# Fitting a minibinder to a bacterial DUF5318 protein

This site on a bacterial DUF5318 domain-containing protein posed a mixed chemical problem. Its strands presented tyrosines and aliphatic side chains, while neighbouring helices and loops carried acidic and polar groups. An 87-residue minibinder had to cover the greasy surface without stranding those groups away from water or a partner.

Target sequence: MQRKPSDQPRAPRPTFGRSKRSQLNVIDYTLAKRALLRDAQAGLQSVNELCDAHPELMRAAKYVGEPTRSDCPVCKKDKLVLLAYVYGDRLKQENGRVWSIDTGMRMAAADPDTCCYVVEVCRSCQWNHLREAFTGRQTATG

Starting binder: SELAVEDFQAFLFKFLRGKGLVTAEDLEEALNEFFKRKGYPPLSEKQKKIVDDFFEENGGKIAFSRLLRDPTMERIVASFIKANARQ

This is the structural model for those sequences.
Amino acid sequence: MQRKPSDQPRAPRPTFGRSKRSQLNVIDYTLAKRALLRDAQAGLQSVNELCDAHPELMRAAKYVGEPTRSDCPVCKKDKLVLLAYVYGDRLKQENGRVWSIDTGMRMAAADPDTCCYVVEVCRSCQWNHLREAFTGRQTATG
Amino acid sequence: SELAVEDFQAFLFKFLRGKGLVTAEDLEEALNEFFKRKGYPPLSEKQKKIVDDFFEENGGKIAFSRLLRDPTMERIVASFIKANARQ
Repeated sequence: MQRKPSDQPRAPRPTFGRSKRSQLNVIDYTLAKRALLRDAQAGLQSVNELCDAHPELMRAAKYVGEPTRSDCPVCKKDKLVLLAYVYGDRLKQENGRVWSIDTGMRMAAADPDTCCYVVEVCRSCQWNHLREAFTGRQTATG
Repeated sequence: SELAVEDFQAFLFKFLRGKGLVTAEDLEEALNEFFKRKGYPPLSEKQKKIVDDFFEENGGKIAFSRLLRDPTMERIVASFIKANARQ
């Protein structure tokens, strides 16, 4: 059974984070993020190990990162941006690469076996963490 | 301070750095490093065998994205967290 009609929300937009109709099998990593940051504040987790964004991710963040209003939870000197890692059997050499949110959503919508992993990144201190993961549209409408 | 499967999944994602296919050895190394960073013991031989058997039943290599969504893997990891975090 499909959740309520997709056109019930006021004006869902076909962009990441603004429309949930095309996202399936959503996993939310917010609690894992909070737990990790609590451990870091308590000295139980090294901050240097958390601010380890890969150079490819940092480059993508600078050029195609999706802006947010959220401050970096570590340095508090910059706003976080979002990017998408996209995996799928049919992606071949593009499998596991990082993309803009819009491109990642388009790739996931094209193939139900494609999975999108949304990461937040601080361009200043290299903090990075998963926000959510989802698969593309494979409607169970019916 | 309580560990959940999602904590390991977030760690695993960064640890494998976009690797497309995962082996039992890859997952075991990731679990050992995760537990080490949290101050818990590494996998026991019995736990390693559980991971080895899971991968053997699934062809020896599992696509990373499918591994993260696999309910059996989630139960295995949750069990290891409960066992190893009781120290």

All structures and binding changes here came from computation, and none was observed experimentally. Each step made replacements in the binder and was compared with the parent sequence, the best design up to that point.

## Step 1: G20P

Binder Gly20, in the loop after helix 1, only grazed target Asn95. Following G20P, the complex was predicted to be more stable, and the replacement was kept. The proline ring rested against Asn95, probably adding contact surface while stiffening the loop.

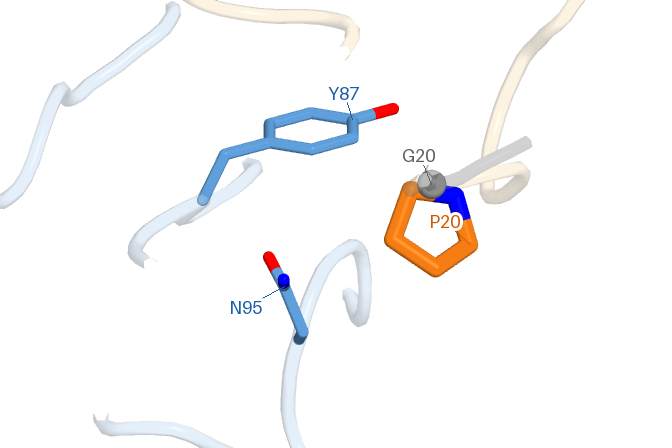
G20P near target Tyr87 and Asn95, with the old side chain gray, the new one orange and target residues blue. In every panel, a dashed line is a polar contact in that particular model; the discussion ignores those that don't recur across predictions.

## Step 2: E6Q and Q9E

In binder helix 1, Glu6 and Gln9 both lay against target Tyr29, with Gln9 hydrogen-bonded to it. Together the replacements yielded a tighter predicted binder and were carried forward. The Tyr29 contacts persisted, while binder Leu3 reached target Leu31 and binder Asp7 left target Ala32. Moving the charge may have reseated the helix, but neither replacement could be credited alone.

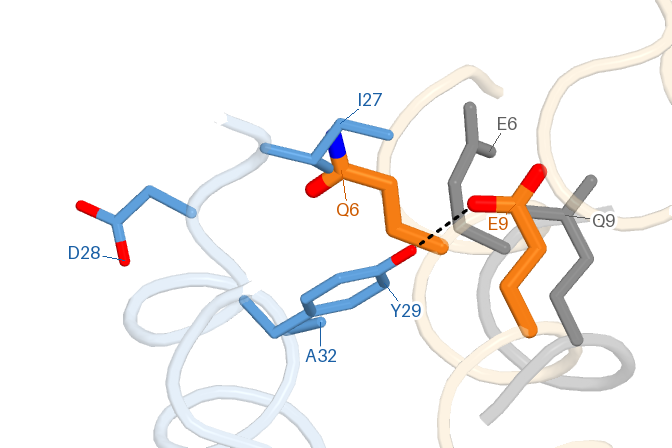
E6Q and Q9E beside target Ile27, Asp28, Tyr29 and Ala32.

## Step 3: G18I

The backbone of binder loop residue Gly18 hydrogen-bonded to target Tyr87. With G18I, predicted binding went down, and glycine stayed. Isoleucine merely brushed target Glu56 and Tyr87, and the backbone bond shifted to binder Arg17. A branched side chain probably distorted this close approach.

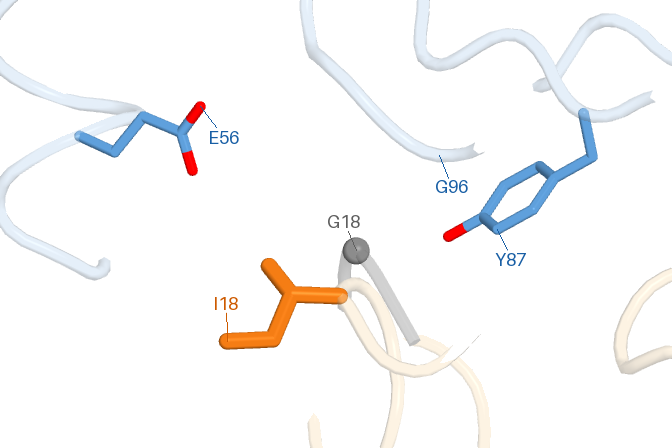
G18I among target Glu56, Tyr87 and Gly96.

## Step 4: A10S

Ala10, in binder helix 1, lightly touched target Tyr29, His129 and Leu130. Following A10S, the modelled complex was less stable, so the replacement was dropped. Serine hydrogen-bonded to His129 and met Leu130, and binder Arg17 gained polar contacts with target His54 and Glu56. These gains perhaps failed to repay the cost of stripping water from a hydroxyl.

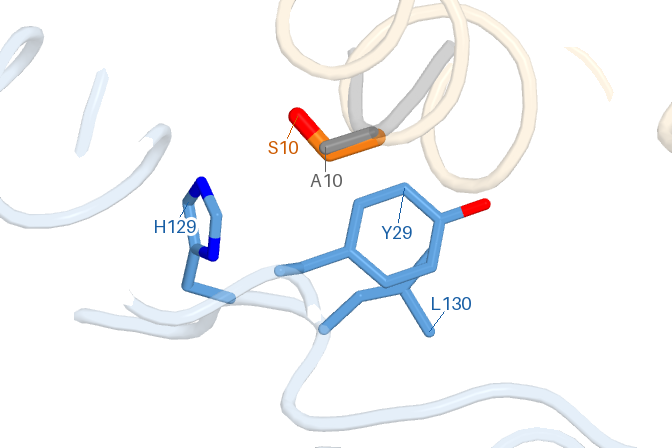
A10S facing target Tyr29, His129 and Leu130.

## Step 5: K38L and F64W

Lys38, in binder helix 2, lay along target Gln45 and hydrogen-bonded to it, while Phe64, in helix 4, contacted target Tyr87 and Tyr117. The pair gave a much looser predicted binder and was discarded. Tryptophan retained both tyrosines, but leucine found no lasting partner, and binder Arg37 lost its packing against target Glu49. This step could not divide the blame.

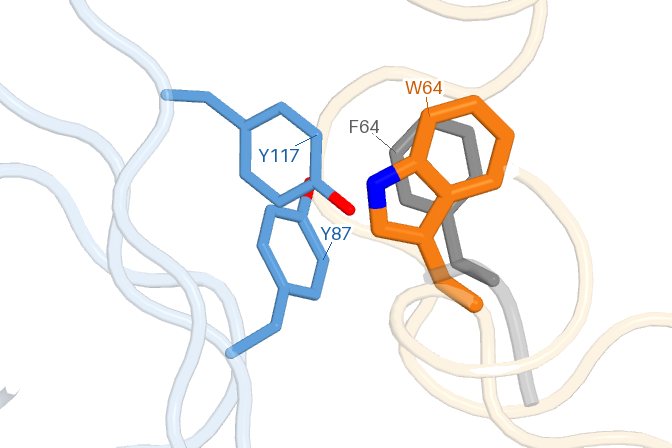
F64W beside target Tyr87 and Tyr117.

## Step 6: R69Y

Arg69, in binder helix 4, touched target Asn25 and Ile27 and hydrogen-bonded to the Asn25 backbone. Predicted binding was essentially flat with R69Y, and arginine remained. Tyrosine preserved those interactions, adding a bond to the backbone of target Phe134 and contact with Thr135. The extra contacts brought no evident benefit.

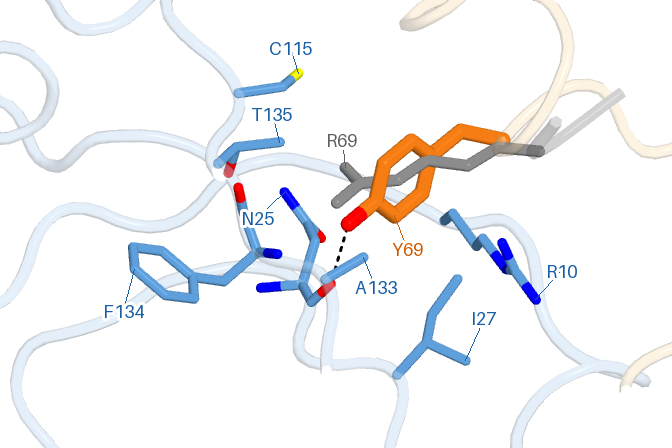
R69Y near target Asn25, Ile27, Phe134 and Thr135.

## Step 7: E9H

Binder Glu9 leaned on target Tyr29 and hydrogen-bonded to it. Following E9H, the complex was computed to be more stable, and histidine entered the parent sequence. It only skimmed Tyr29, although binder Ser65 gained a hydrogen bond to target Tyr117. The local contacts did not explain the gain; removing a partly buried charge was one possibility.

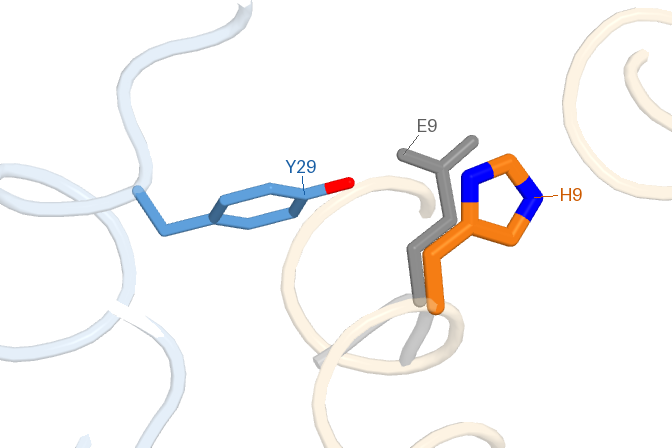
E9H next to target Tyr29.

## Step 8: G18V

Binder Gly18 now sat in glancing contact with target Tyr85, Tyr87, Asn95 and Gly96. G18V produced a far looser predicted binder and was rejected. Valine made no persistent contact, and distant interactions disappeared, including those of binder Lys38 with target Gln45. As with isoleucine, the loop seemed to lack the room or backbone geometry for a branched residue.

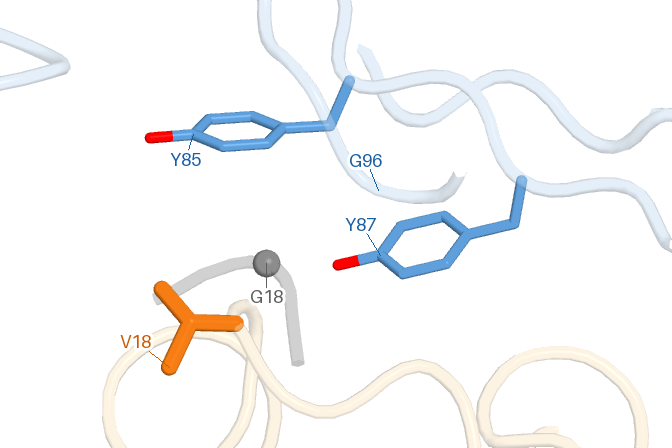
G18V near target Tyr85, Tyr87 and Gly96.

## Step 9: K38I

Binder Lys38 still ran alongside target Gln45 and hydrogen-bonded to it. With K38I, predicted binding fell sharply, so lysine was retained. Isoleucine did not engage the target, and neighbouring binder Arg37 lost its bond to the backbone of target Glu49. Like leucine, it was probably too short and nonpolar for this polar edge.

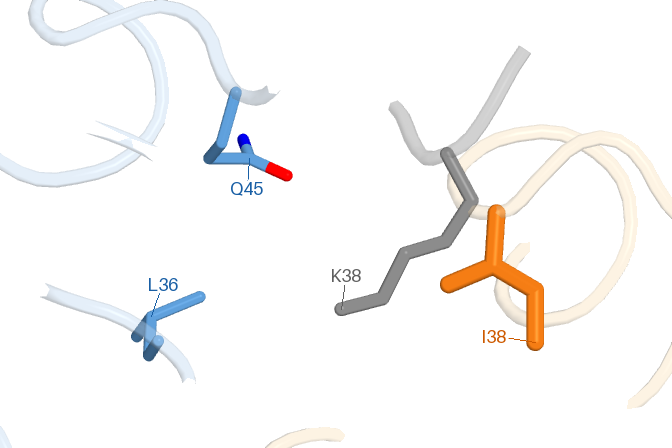
K38I near target Leu36 and Gln45.

## Step 10: R17K and R37E

Binder loop residue Arg17 rested on target His54. Arg37, in helix 2, lay against target Glu49, bonded to its backbone and formed a salt bridge with Asp52. Following both replacements, the modelled complex was much less stable, and neither was kept. Lys17 scarcely reached His54, while Glu37 lost the salt bridge and placed a negative charge near Glu49. Repulsion was a plausible cause, though its share was not isolated.

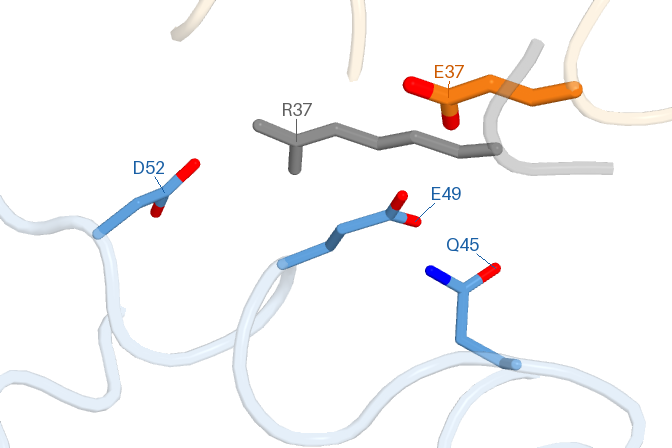
R37E facing target Gln45, Glu49 and Asp52.

## Step 11: F64A

The ring of binder Phe64 spanned target Tyr87 and Tyr117. F64A gave a weaker predicted binder and was set aside. Alanine reached Tyr87 but not Tyr117, which also lost its hydrogen bond to binder Ser65. A methyl group was apparently too small to cover both tyrosines.

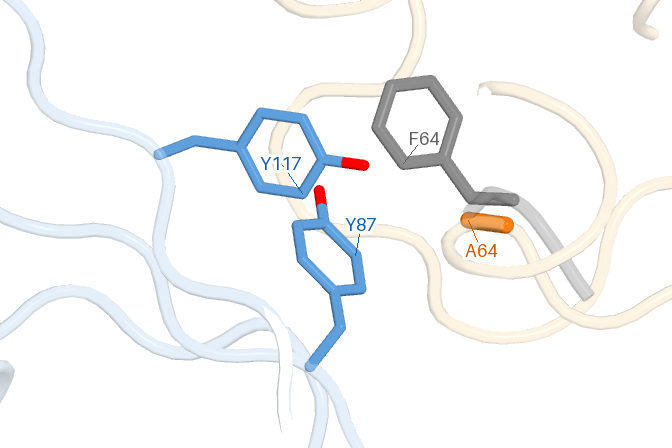
F64A by target Tyr87 and Tyr117.

## Step 12: A10L

Binder Ala10 was by now seated against target Leu130. Predicted binding dropped steeply with A10L, and alanine stayed. Leucine touched both His129 and Leu130, but binder Lys14 lost contact with target Asn128, and binder Arg37 lost its bond to the Glu49 backbone. The larger group may have wedged the surfaces apart. Taken with serine, this suggested a need for something both small and nonpolar.

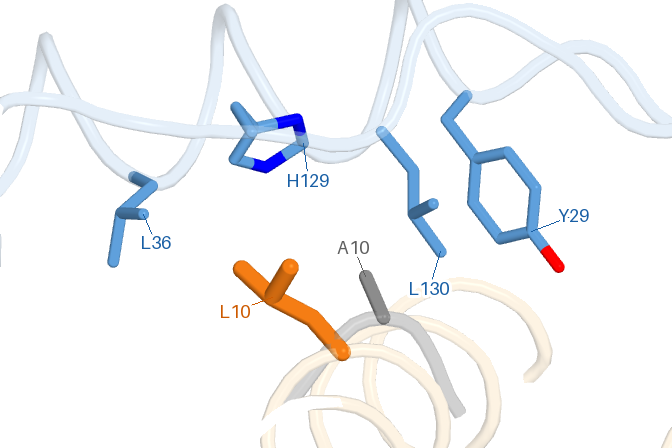
A10L among target Tyr29, Leu36, His129 and Leu130.

## Step 13: F13V

Phe13, in binder helix 1, nestled among target Tyr85, Tyr117, Val119 and Leu130. Following F13V, the complex was predicted to be more stable, and valine was adopted. It gave up Val119 but held the other contacts. Binder Ala10 now met target His129, and binder Lys14 lay against Asp52 and bonded to the Asn128 backbone. The smaller hydrophobe probably let the helix settle closer.

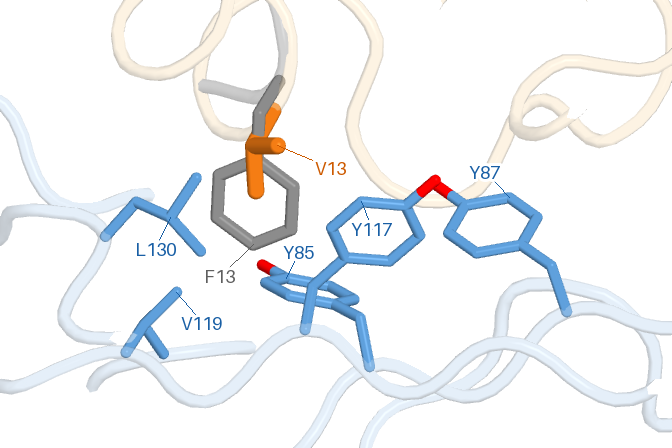
F13V among target Tyr85, Tyr87, Tyr117, Val119 and Leu130.

## Step 14: P20G

Binder Pro20 now contacted both Tyr87 and Asn95 of the target. Returning it to glycine yielded a much looser predicted binder, so proline remained. Glycine only grazed Asn95, and the contacts that binder Ala10 and Lys14 had just gained vanished. This agreed with step 1, suggesting that the ring supplied packing and helped to position the adjoining helix.

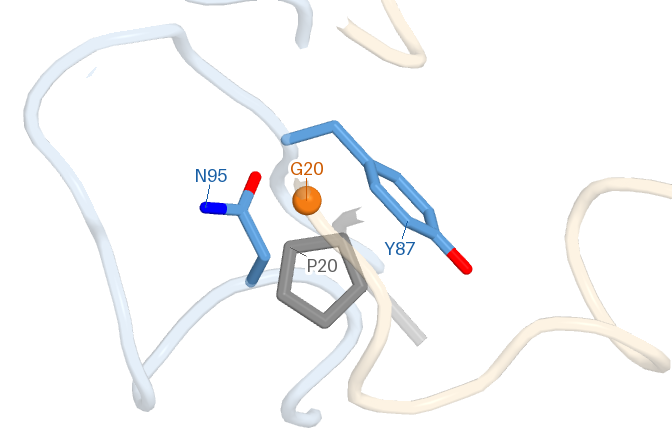
P20G near target Tyr87 and Asn95.

## Step 15: L16F and R37K

Leu16, in binder helix 1, brushed target Tyr87, while binder Arg37 engaged target Glu49 and Asp52. The pair lowered predicted binding and was not kept. Phenylalanine found no stable contact. Lysine formed a salt bridge with Glu49 but lost the backbone bond and the bridge to Asp52. Arginine's broad guanidinium may suit this spot better, although L16F could also have caused the decline.

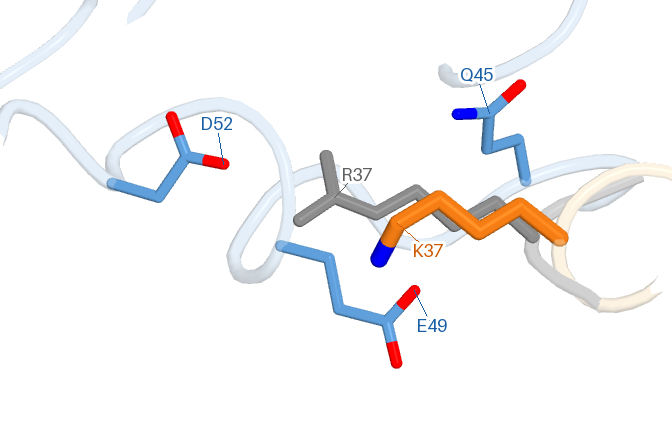
R37K facing target Gln45, Glu49 and Asp52.

## Step 16: F64W

Binder Phe64, still against target Tyr87 and Tyr117, was this time replaced by tryptophan alone. Following F64W, the computed complex was far less stable, and phenylalanine stayed. Tryptophan held Tyr87 but lost Tyr117, and binder Ala10 slipped from target His129. With alanine apparently too small and the indole probably too bulky, the position seemed to select for size.

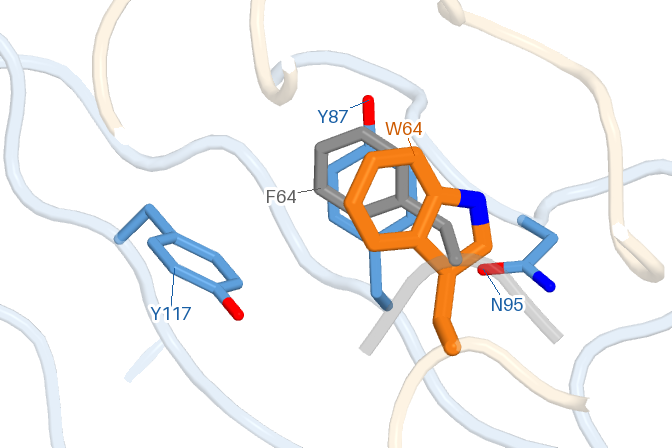
F64W near target Tyr87, Asn95 and Tyr117.

## Step 17: Q6Y

Gln6, in binder helix 1, lay against target Tyr29. Q6Y made a looser predicted binder and was dropped. Tyrosine kept that contact and added target Ile27, while binder His9 also closed on Tyr29. Nothing in these contacts accounted for the loss.

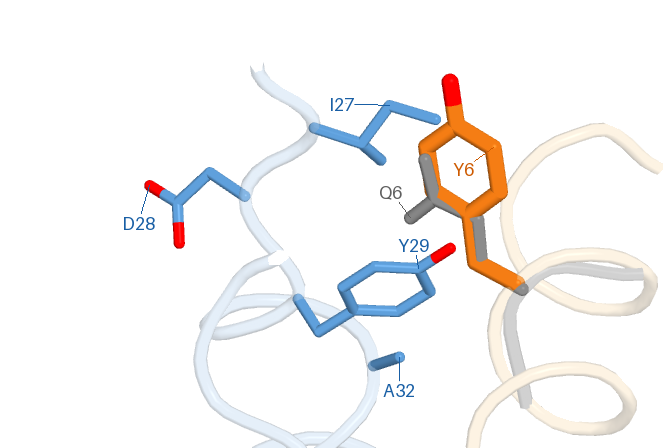
Q6Y beside target Ile27, Asp28, Tyr29 and Ala32.

## Step 18: L3I

Leu3, near the start of binder helix 1, contacted target Leu31 and Ala32. Predicted binding was about level with L3I, and leucine was retained. Isoleucine touched the same residues, suggesting that this patch accepted either branching pattern.

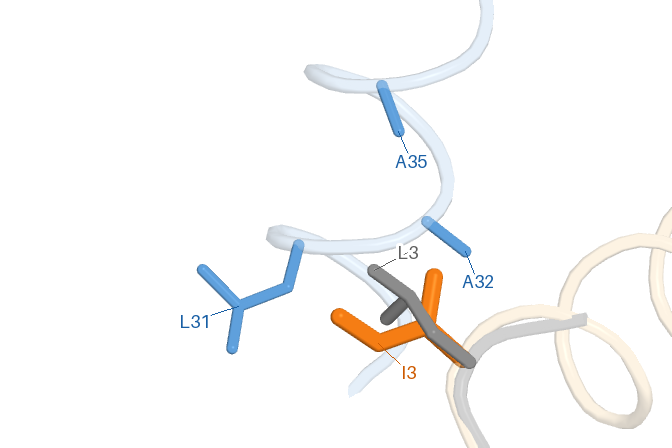
L3I against target Leu31, Ala32 and Ala35.

## Step 19: K38R

Binder Lys38 again lay along target Gln45, hydrogen-bonded to it. Following K38R, the modelled complex was about equally stable, and lysine stayed. Arginine kept the packing without the hydrogen bond. Set against the branched replacements, this implied that a long, positively charged side chain mattered more than that particular bond.

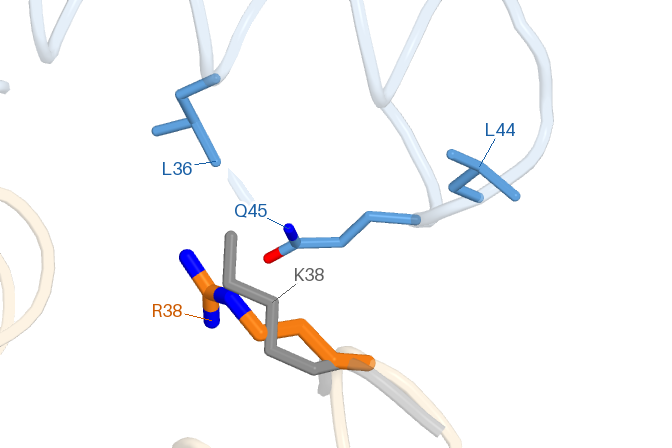
K38R near target Leu36, Leu44 and Gln45.

## The resulting design

The best design emerged from step 13 and carried E6Q, Q9H, F13V and G20P relative to the start. It was predicted to bind far better than the starting sequence, with a confidently modelled interface.

Final binder: SELAVQDFHAFLVKFLRGKPLVTAEDLEEALNEFFKRKGYPPLSEKQKKIVDDFFEENGGKIAFSRLLRDPTMERIVASFIKANARQ

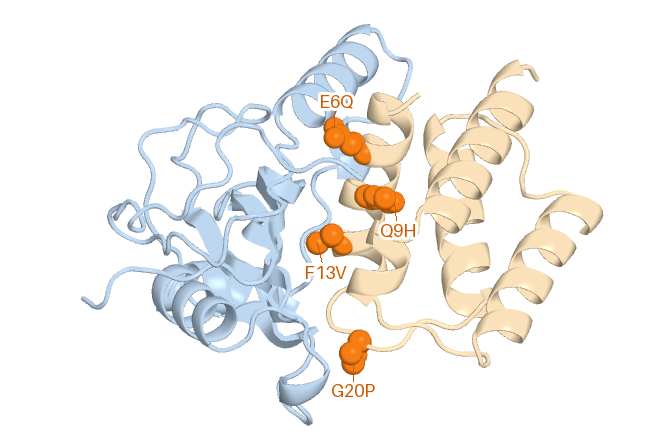
The whole final complex, with the target pale blue, the binder pale orange and side chains that differ from the start as orange spheres.

## What this target wants from a binder

The predictions favored closely fitted hydrophobes over the target's strands. These were binder Ala10 against His129 and Leu130, Val13 against Tyr85, Tyr117 and Leu130, and Phe64 across Tyr87 and Tyr117, with binder Ser65 and Leu68 also covering Tyr117. In the binder's loop, they favored Gly18, whose backbone bonded to target Tyr87, and Pro20 against Tyr87 and Asn95.

Along the polar edge, the favored design offered long, basic side chains. Binder Lys14 and Arg37 paired with target Asp52, binder Arg17 met His54 and Glu56, and either lysine or arginine at 38 reached Gln45. Lys14 was never varied, and the arginines at 17 and 37 changed only in paired replacements, so their individual roles were less certain. Near target Tyr29, the predictions preferred glutamine to tyrosine at binder position 6 and histidine to glutamate at 9, while positions 3 and 69 tolerated the alternatives tried.

The models argued against branched residues at binder positions 18 and 38, a hydroxyl or added bulk at 10, glycine at 20, alanine or tryptophan at 64, and probably an acid at 37. Extra contacts alone did not reliably improve predicted binding, and size and fit appeared to count for more.